# Nanobody substitutions against an actinomycete monooxygenase

The target is a monooxygenase from Actinomycetes.

Target sequence: MWAVIGVWDIDADAIEPLRDQLTLMASSKIGLPGFVHGTWTRDGHMIQVYADEADARRYHQAMIDQGAVEPPGVRNVVWAVAEVGAESDASGWTDRAGQHHPPTTSPEPPG

Starting nanobody, with residues numbered sequentially along the chain: EVQLVESGGGLVQAGGSLRLSCVASGITFNTGLTAWYRQPPGNERDWVATILNDLTDYADSVKGRFTVSRDNAKNTLYLQMNSLEPEDTATYYCWDERYLIWGQGTLVTVSS

Modelled complex:
């Protein structure tokens, strides 16, 4: 799996008018090729996980190619692609190859 | 001034077709993520379709009936809506992720 990572510095008075945009960012991604999941923080940070490198890089590059104009009070700090090493959630954890490991117990209890 | 302006809405009978347009000014549509949303009367805004560069995807409820496209020469995003159903009645909005803007919407009413 491969992540697209975005970090923005957003002026305090610019965050409230943009808050509803976070749900649009989240909902617009569900059907993209290879999209696995994404998280958008209220502080303007984002991580989107894609199944394949090509899918992650396609989204990443398309936003670069669109251009650099940003809303007033919004400045990009990080825009990067990185390979996912591991993930977890309440249903278990997912290794680097994308295989899901369901929660049964902690990894083998000390004996 | 940056604006998105939706048009092409109207009253249509079930089974009919409409093409919506979203014209951008002050920004250029090209490769980024642009989407259509709709807000049925008395309900929240729902995702309809996404275009990212040449990739498209659709909500299950509109798949096979709606087609999103973009004409860069006209700086316009389109939504072709076929086989319309009364459940498609809504105000339709276009949205651009890069510039974080949307328009005022265009009303589509589908009568039975």
């Amino acid at each position: 799996m491969w992540a697209v990572i975005g970090v923005w510095d957003i002026d305090a008075d610019a965050i409230e008018p943009l808050r509803d945009q976070l749900t649009l960012m989240a909902s617009s991604k569900i059907g993209l090729p290879g999209f696995v999941h994404g998280t958008w923080t209220r502080d303007g940070h984002m991580i989107q996980v894609y199944a394949d490198e090509a899918d992650a890089r396609r989204y990443h590059q398309a936003m670069i190619d669109q251009g650099a104009v940003e809303p007033p009070g919004v400045r990009n700090v990080v825009w990067a692609v990185a390979e996912v090493g591991a993930e977890s959630d309440a249903s278990g954890w997912t290794d680097r190859a994308g295989q899901h490991h369901p929660p049964t117990t902690s990894p083998e209890p000390p004996g | 001034e940056v604006q998105l302006v939706e048009s092409g809405g109207g009253l249509v009978q079930a089974g009919g077709s409409l093409r919506l347009s979203c014209v951008a000014s002050g920004i250029t549509f090209n490769t980024g993520l642009t989407a259509w949303y709709r807000q049925p009367p008395g309900n929240e805004r729902d995702w309809v379709a996404t275009i990212l560069n040449d990739l498209t995807d659709y909500a299950d409820s509109v798949k096979g009936r709606f087609t999103v496209s973009r004409d860069n020469a006209k700086n316009t995003l389109y939504l072709q809506m076929n086989s319309l159903e009364p459940e498609d009645t809504a105000t339709y909005y276009c949205w651009d992720e890069r510039y974080l803007i949307w328009g005022q919407g265009t009303l589509v009413t589908v009568s039975s």

The structures and the outcomes below are all computed, not measured, and the effects a prediction model expects may not hold for real binding.

## N30D + T31R + G32R + D57N

What happens when three neighbors in CDR1 change together, Asn30 to Asp, Thr31 to Arg and Gly32 to Arg, while Asp57 in CDR2 becomes Asn?

The variant comes out behind in the prediction, so the starting design remains the template. In that design, the side chain of Thr31 hydrogen-bonds to the backbone of the target's Ala62 and Gln66, and the backbone of Gly32 also bonds to Gln66. Both links disappear. Arg31 keeps only a contact with the target's Asp65, Arg32 leans on Gln66, and Asp30 loses the touch Asn30 had there. Asn57 does gain a hydrogen bond to the backbone of the target's Ile30. The lost CDR1 hydrogen bonds probably outweigh that gain, though the four substitutions cannot be judged separately.

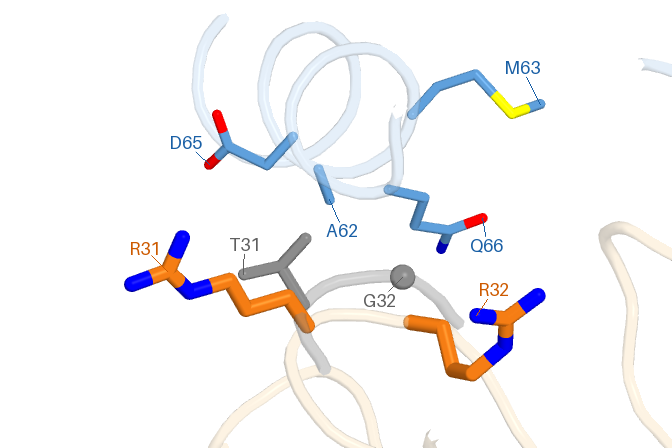
Close-up of T31R and G32R, with the old side chains gray, the new ones orange and the target's Ala62, Met63, Asp65 and Gln66 blue. In every panel, a dashed line is a polar contact in that particular model; only those that persist from model to model count as bonds in the text.

## F29M + L52P + Y99P + L100I

Can the template take Met for Phe29 in CDR1, Pro for Leu52 in CDR2, and Pro for Tyr99 plus Ile for Leu100 in CDR3?

This variant is expected to be a much weaker binder, and the template stays. Leu100 had sat among the target's Leu18, Gln21, Met25 and Pro71, with a backbone hydrogen bond to Gln21. Leu52 had covered Leu32, Tyr59 and Ala62, Tyr99 had met Val69, and Phe29 had only brushed Gln66. The model cannot place the variant reliably, so its new contacts are unknown. Proline is rigid, and two of them may disturb the loops, but the trial does not isolate that effect.

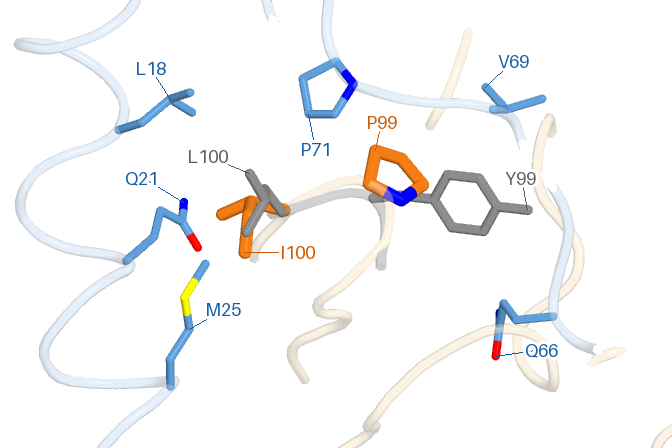
Close-up of L100I and Y99P, the variant laid onto the earlier design's pose, with the target's Leu18, Gln21, Met25, Gln66, Val69 and Pro71.

## W95L + E97D

In CDR3, what if Trp95 becomes Leu and Glu97 becomes the shorter Asp?

The predicted effect is strongly negative, and the template is unchanged. Trp95 had hydrogen-bonded to the target's Gln21 and covered Leu24 and Met25. Glu97 had formed a salt bridge with Lys29, a hydrogen bond to Tyr59 and a contact with Met63. No dependable pose shows what replaces these. Leucine has neither the aromatic surface nor the hydrogen-bonding group of tryptophan, which may explain part of the loss; the share due to Asp97 is unclear.

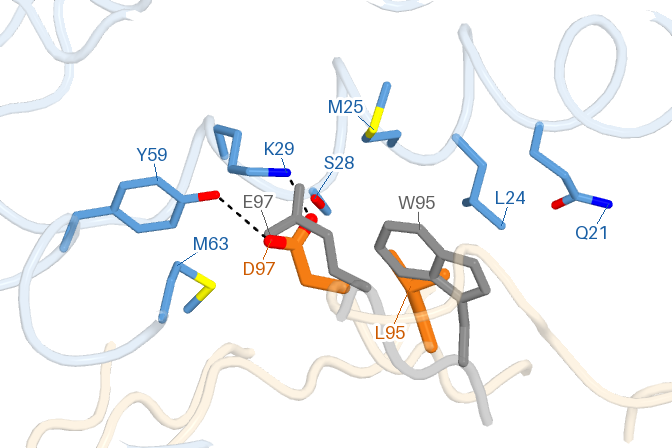
Close-up of E97D and W95L, with the target's Gln21, Leu24, Met25, Ser28, Lys29, Tyr59 and Met63.

## L33A + D96S

Does the template tolerate a smaller Ala at Leu33 in CDR1, along with Ser in place of Asp96 in CDR3?

It is computed to be highly unfavorable, so the template carries on as before. Leu33 had rested against the target's Lys29, while Asp96 had made only a marginal contact with Gln66. Again the variant's pose is too uncertain to read. Alanine offers less surface to cover the carbon chain of Lys29, a plausible contributor, but so small a set of contacts does not explain so large a drop.

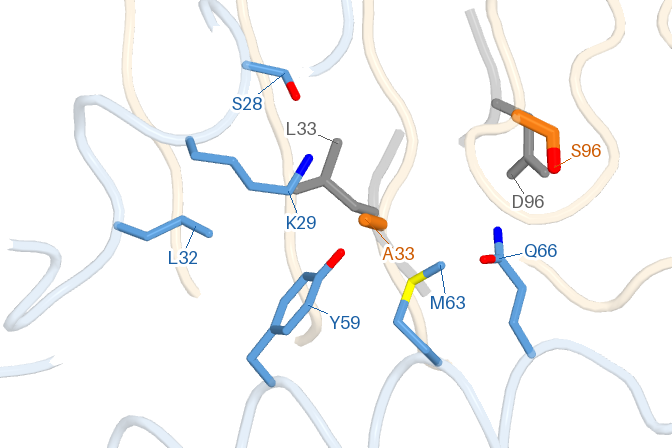
Close-up of L33A and D96S, with the target's Ser28, Lys29, Leu32, Tyr59, Met63 and Gln66.

## E97M

What does Glu97 contribute by itself, if this CDR3 residue alone becomes Met?

The variant is far inferior by the score, and the template holds. Here a single substitution carries the whole effect. Glu97 had paired its charge with the target's Lys29, hydrogen-bonded to Tyr59 and touched Met63. Methionine is similar in length but uncharged, so it cannot form the salt bridge. That is the likeliest reason for the drop, although the variant's own pose is not trustworthy.

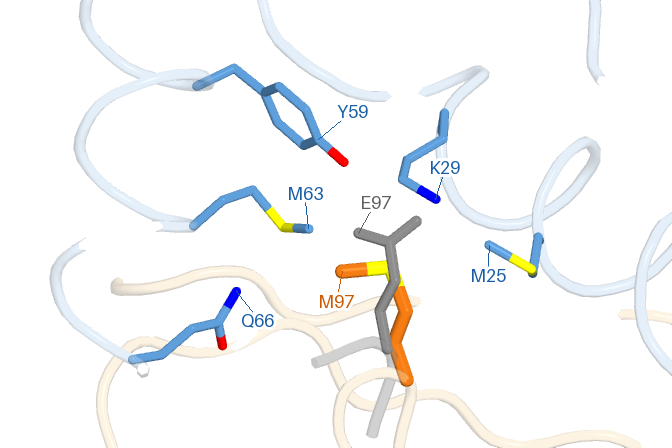
Close-up of E97M, with the target's Met25, Lys29, Tyr59, Met63 and Gln66.

## D57G

How does the interface respond if Asp57 in CDR2 is cut back to Gly?

The design comes out ahead in the prediction and becomes the new template. Asp57 had pressed against the target's Gly31; Gly57 only skims Gly31 and Leu32. Elsewhere, the framework's Trp47 picks up the target's Ile30 and Gly31, and Leu52 trades Leu32 for Met63. Thr31 pays for this, losing its hydrogen bond to the backbone of Ala62 and its contact with Asp65. Removing a charged side chain beside a nonpolar stretch may let Trp47 settle more fully.

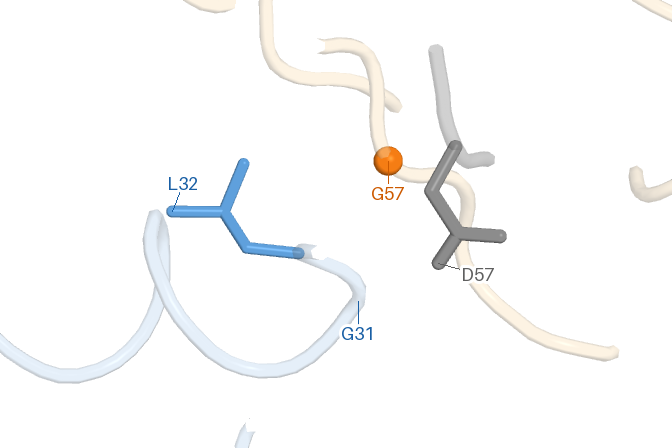
Close-up of D57G, with the target's Gly31 and Leu32.

## T31R + R98T

Now Arg enters CDR1 at Thr31 while Arg98 in CDR3 gives way to Thr: is the pair an improvement?

The pair is expected to be a stronger binder, and both substitutions join the template. Thr31 had come to graze only the target's Gln66 and Ala68, whereas Arg31 hydrogen-bonds to the backbone of Gly67. Thr98 preserves the contact that Arg98 made with Pro71. The longer, polar arginine probably helps by reaching that backbone, but the trial does not show which substitution matters more.

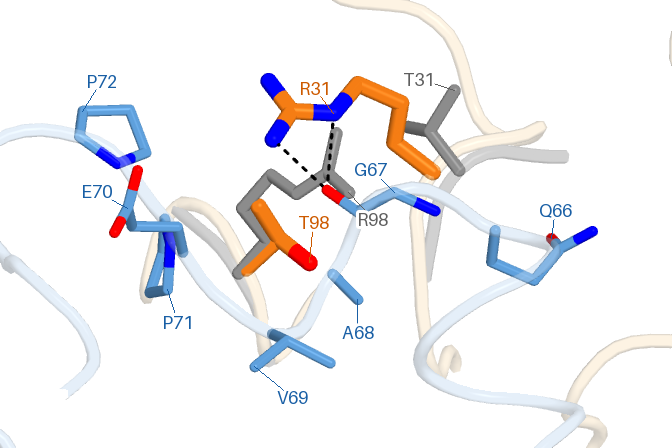
Close-up of R98T and T31R, with the target's Gln66, Gly67, Ala68, Val69, Glu70, Pro71 and Pro72.

## N30Y + T50F + L55W + Y58S

What if aromatic bulk goes in at three places, Tyr at Asn30 in CDR1 and Phe at Thr50 and Trp at Leu55 in CDR2, while Tyr58, also in CDR2, shrinks to Ser?

The result is far behind the template in the prediction, and nothing is carried forward. Trp55 gains ground, reaching the target's Leu32 and Pro33 as well as Arg58 and Tyr59. Phe50, however, touches Leu32 in place of the hydrogen bond Thr50 made to the backbone of Ser28, and Trp47 lets go of Ser27 and Ser28. Tyr30 still only grazes Gln66, and Ser58 loses a faint touch on Gly31. Phenylalanine cannot make a side-chain hydrogen bond, a probable cost among four changes that remain entangled.

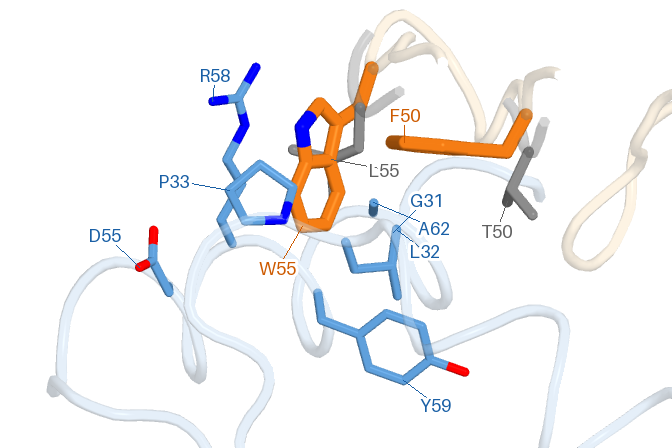
Close-up of L55W and T50F, with the target's Gly31, Leu32, Pro33, Asp55, Arg58, Tyr59 and Ala62.

## F29G + N53G + L55I + I101H

Can Gly replace both Phe29 in CDR1 and Asn53 in CDR2, with Ile at Leu55 in CDR2 and His at Ile101 in CDR3?

This combination is computed to be favorable, and all four substitutions enter the template. Ile55 meets the target's Pro33 and Arg58, where Leu55 had touched Arg58 and Tyr59. Gly53 makes less of Gln66 than Asn53 did, Gly29 drops a slight touch there, and His101 merely grazes Gln21, as Ile101 had. Meanwhile Asn30 gains Gly67 and Thr50 gains Leu32. Isoleucine keeps position 55 hydrophobic, which suits Pro33, but the gain belongs to the group.

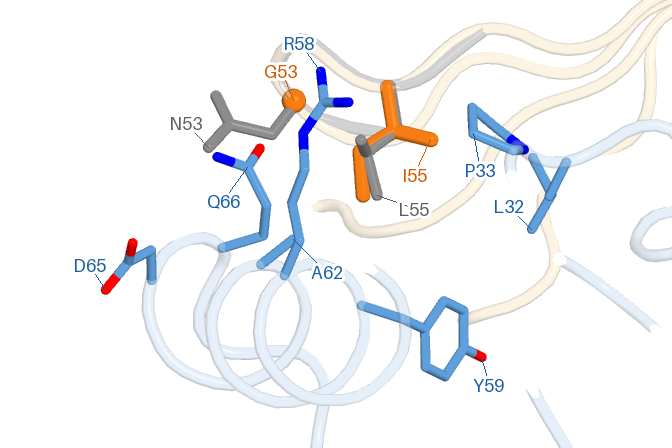
Close-up of L55I and N53G, with the target's Leu32, Pro33, Arg58, Tyr59, Ala62, Asp65 and Gln66.

## T98S

Does Thr98 in CDR3 need its methyl group, or will Ser do?

The predicted effect is roughly neutral, and the template keeps Thr98. Threonine rests against the target's Pro71; serine makes only light contact with Ala68, Val69 and Pro71. The two side chains are both small and polar, which fits the near tie.

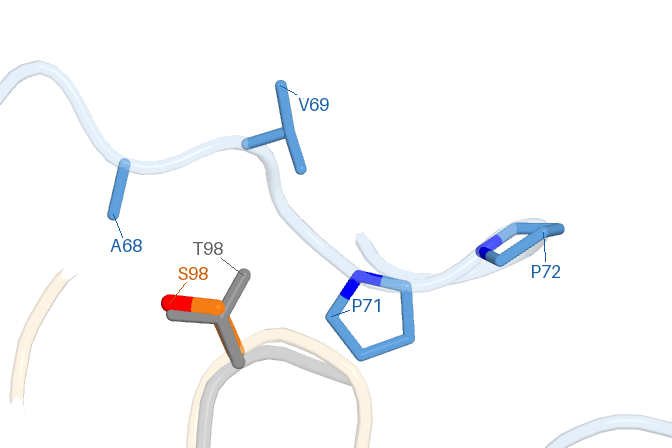
Close-up of T98S, with the target's Ala68, Val69, Pro71 and Pro72.

## G53N + T56F + W95Y + E97Y

What if Asn returns at Gly53 and Phe replaces Thr56 in CDR2, while Trp95 and Glu97 in CDR3 both become Tyr?

The variant is expected to be a far weaker binder, so the template stands. Tyr95 still touches the target's Gln21 but loses the hydrogen bond, along with Leu24 and Met25. Tyr97 keeps Met25 yet gives up the salt bridge with Lys29. Asn53 gains Ala62, and Phe56 changes little. Tyrosine carries no negative charge to answer Lys29, a likely part of the loss.

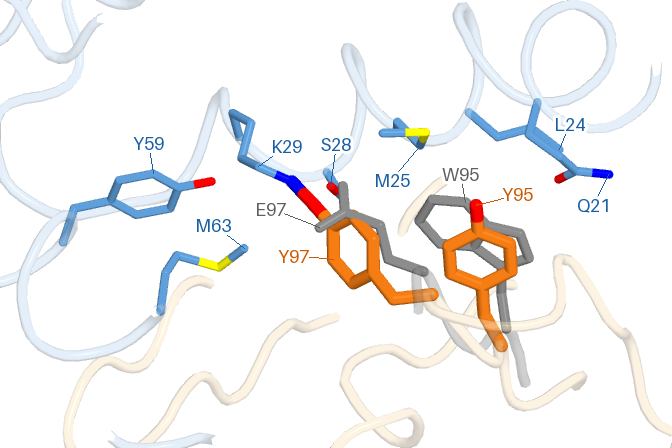
Close-up of E97Y and W95Y, with the target's Gln21, Leu24, Met25, Ser28, Lys29, Tyr59 and Met63.

## R31Q + L52T + I55V + E97D

How about four milder swaps: Gln for Arg31 in CDR1, Thr for Leu52 and Val for Ile55 in CDR2, and Asp for Glu97 in CDR3?

They are far inferior by the score, and the template is kept. Strikingly, most contacts survive. Thr52 still meets the target's Tyr59, Ala62 and Met63, Val55 still meets Pro33 and Arg58, and Asp97 holds the salt bridge with Lys29 while losing Met25. Leu100 loses its packing against Gln21. Thr52 is more polar than leucine in a largely hydrophobic spot, which may hurt, but the contacts do not account for the size of the drop.

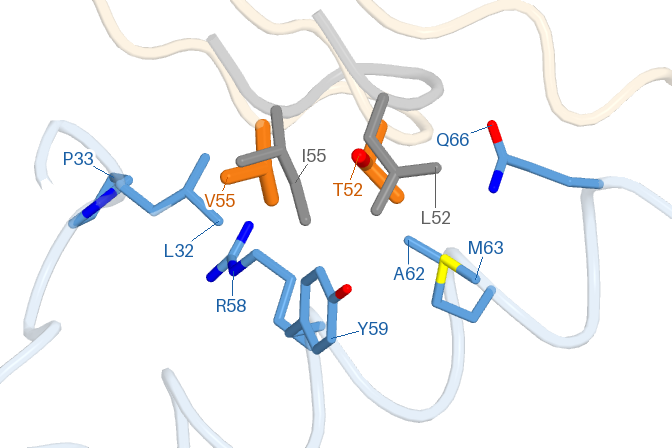
Close-up of L52T and I55V, with the target's Leu32, Pro33, Arg58, Tyr59, Ala62, Met63 and Gln66.

## L33A + G53Q + Y99S + H101L

Could a longer Gln at Gly53 in CDR2 make up for trimming Leu33 in CDR1 to Ala and Tyr99 in CDR3 to Ser, with Leu at His101?

The outcome is unfavorable in the prediction, and the template does not change. Gln53 does add contacts with the target's Ala62 and Gln66 and a hydrogen bond to Asp65. Against that, Ala33 loses Lys29, Ser99 loses Pro72, and Thr98 drops Pro71. The smaller side chains at 33 and 99 leave less surface on the target, which probably matters more than the new polar contacts.

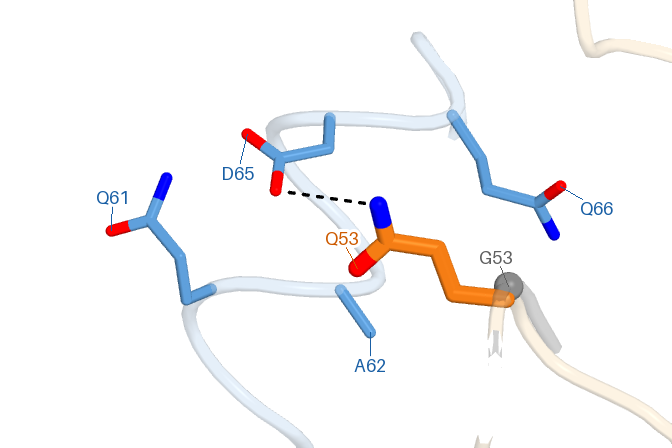
Close-up of G53Q, with the target's Gln61, Ala62, Asp65 and Gln66.

## L33Y + G53R + I55P + Y58H

What if Leu33 in CDR1 grows to Tyr while CDR2 takes Arg at Gly53, Pro at Ile55 and His at Tyr58?

The design falls far behind in the prediction, leaving the template in place. Leu33 had covered the target's Lys29 and Ile55 had met Pro33 and Arg58, while Gly53 and Tyr58 had made only slight contacts. With no reliable pose for the variant, the cause stays open; a rigid proline in CDR2 is one candidate.

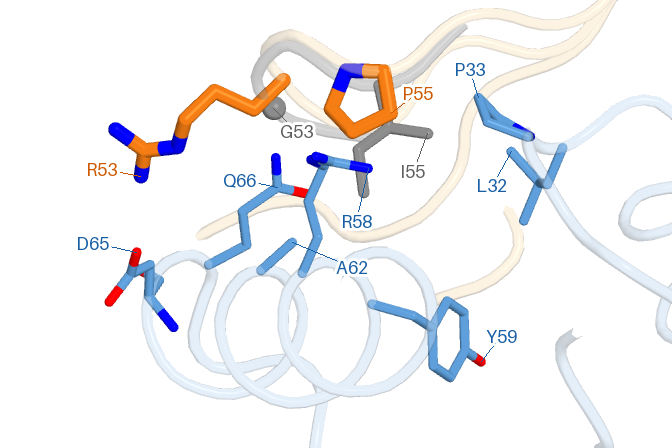
Close-up of I55P and G53R, with the target's Leu32, Pro33, Arg58, Tyr59, Ala62, Asp65 and Gln66.

## Y58K

Is the aromatic ring of Tyr58 in CDR2 needed, or can Lys stand in?

The score hardly separates the two, and the template retains Tyr58. Either residue only skims the target's Gly31. With so little contact at stake, a change in charge and shape plausibly counts for little.

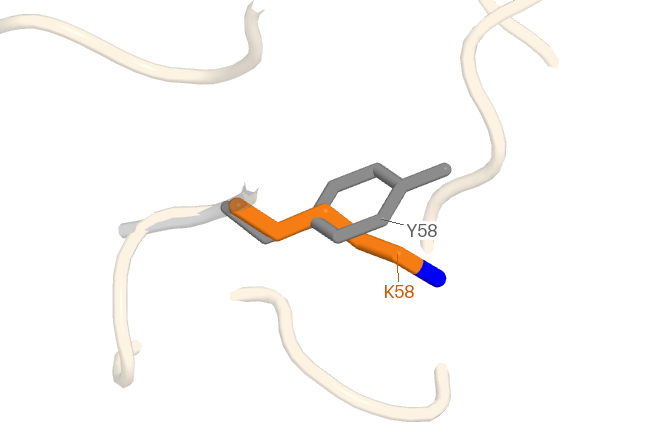
Close-up of Y58K, where no target residue is close enough to be drawn.

## I55D

What happens if Ile55 in CDR2 alone becomes Asp, facing the target's Arg58?

The predicted effect is strongly negative, and the template remains. Asp55 keeps the contacts with the target's Pro33 and Arg58 and even adds a salt bridge to Arg58. Yet Asn30 loses Gly67, Leu52 loses Met63, and the framework's Arg70 loses its hydrogen bond to Gln66. Placing a charge against nonpolar Pro33 probably costs more than the salt bridge returns.

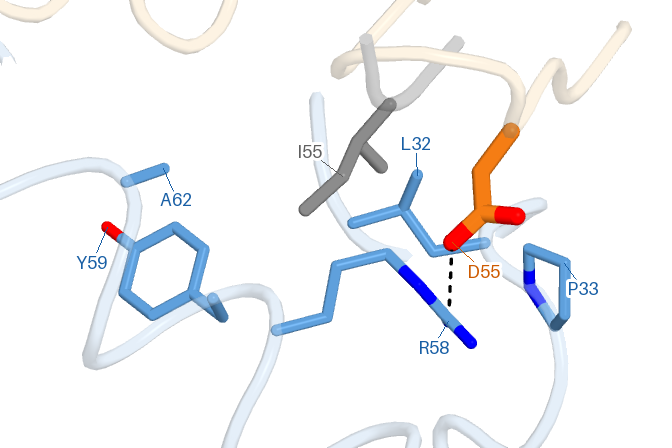
Close-up of I55D, with the target's Leu32, Pro33, Arg58, Tyr59 and Ala62.

## The best design

Which design leads overall? It is the template formed by F29G + N53G + L55I + I101H on top of D57G and T31R + R98T, and it is predicted to be far better than the start.

Final sequence: EVQLVESGGGLVQAGGSLRLSCVASGITGNRGLTAWYRQPPGNERDWVATILGDITGYADSVKGRFTVSRDNAKNTLYLQMNSLEPEDTATYYCWDETYLHWGQGTLVTVSS

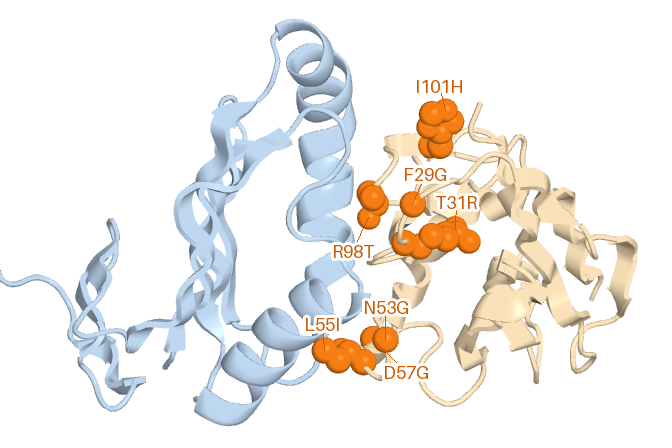
The whole final complex, target pale blue and binder pale orange, with the side chains that differ from the start as orange spheres.

## What does this target want from a binder?

The predictions favor a negative charge at position 97, facing the target's Lys29. Glu97 is the best-supported choice: Met alone is costly, and Asp fails in both groups that include it, even where the salt bridge survives. Trp95 is worth keeping for Gln21, Leu24 and Met25, since Leu and Tyr both appear in losing groups, though never alone.

In CDR2, position 55 favors a compact hydrophobic residue such as Ile against Pro33, and Asp is clearly disfavored. Gly57 is preferred to Asp. Leu52, Thr50 and Leu33 are prudent to keep, as are Tyr99 and Leu100, but their replacements were tested only in company. Position 98 accepts small Thr or Ser, and position 58 accepts Tyr or Lys.

What should be avoided is trading the charge at 97 or the hydrophobic side chain at 55 for superficially attractive new contacts. Gln53 and Asp55 both add polar links, yet their variants lose in the prediction.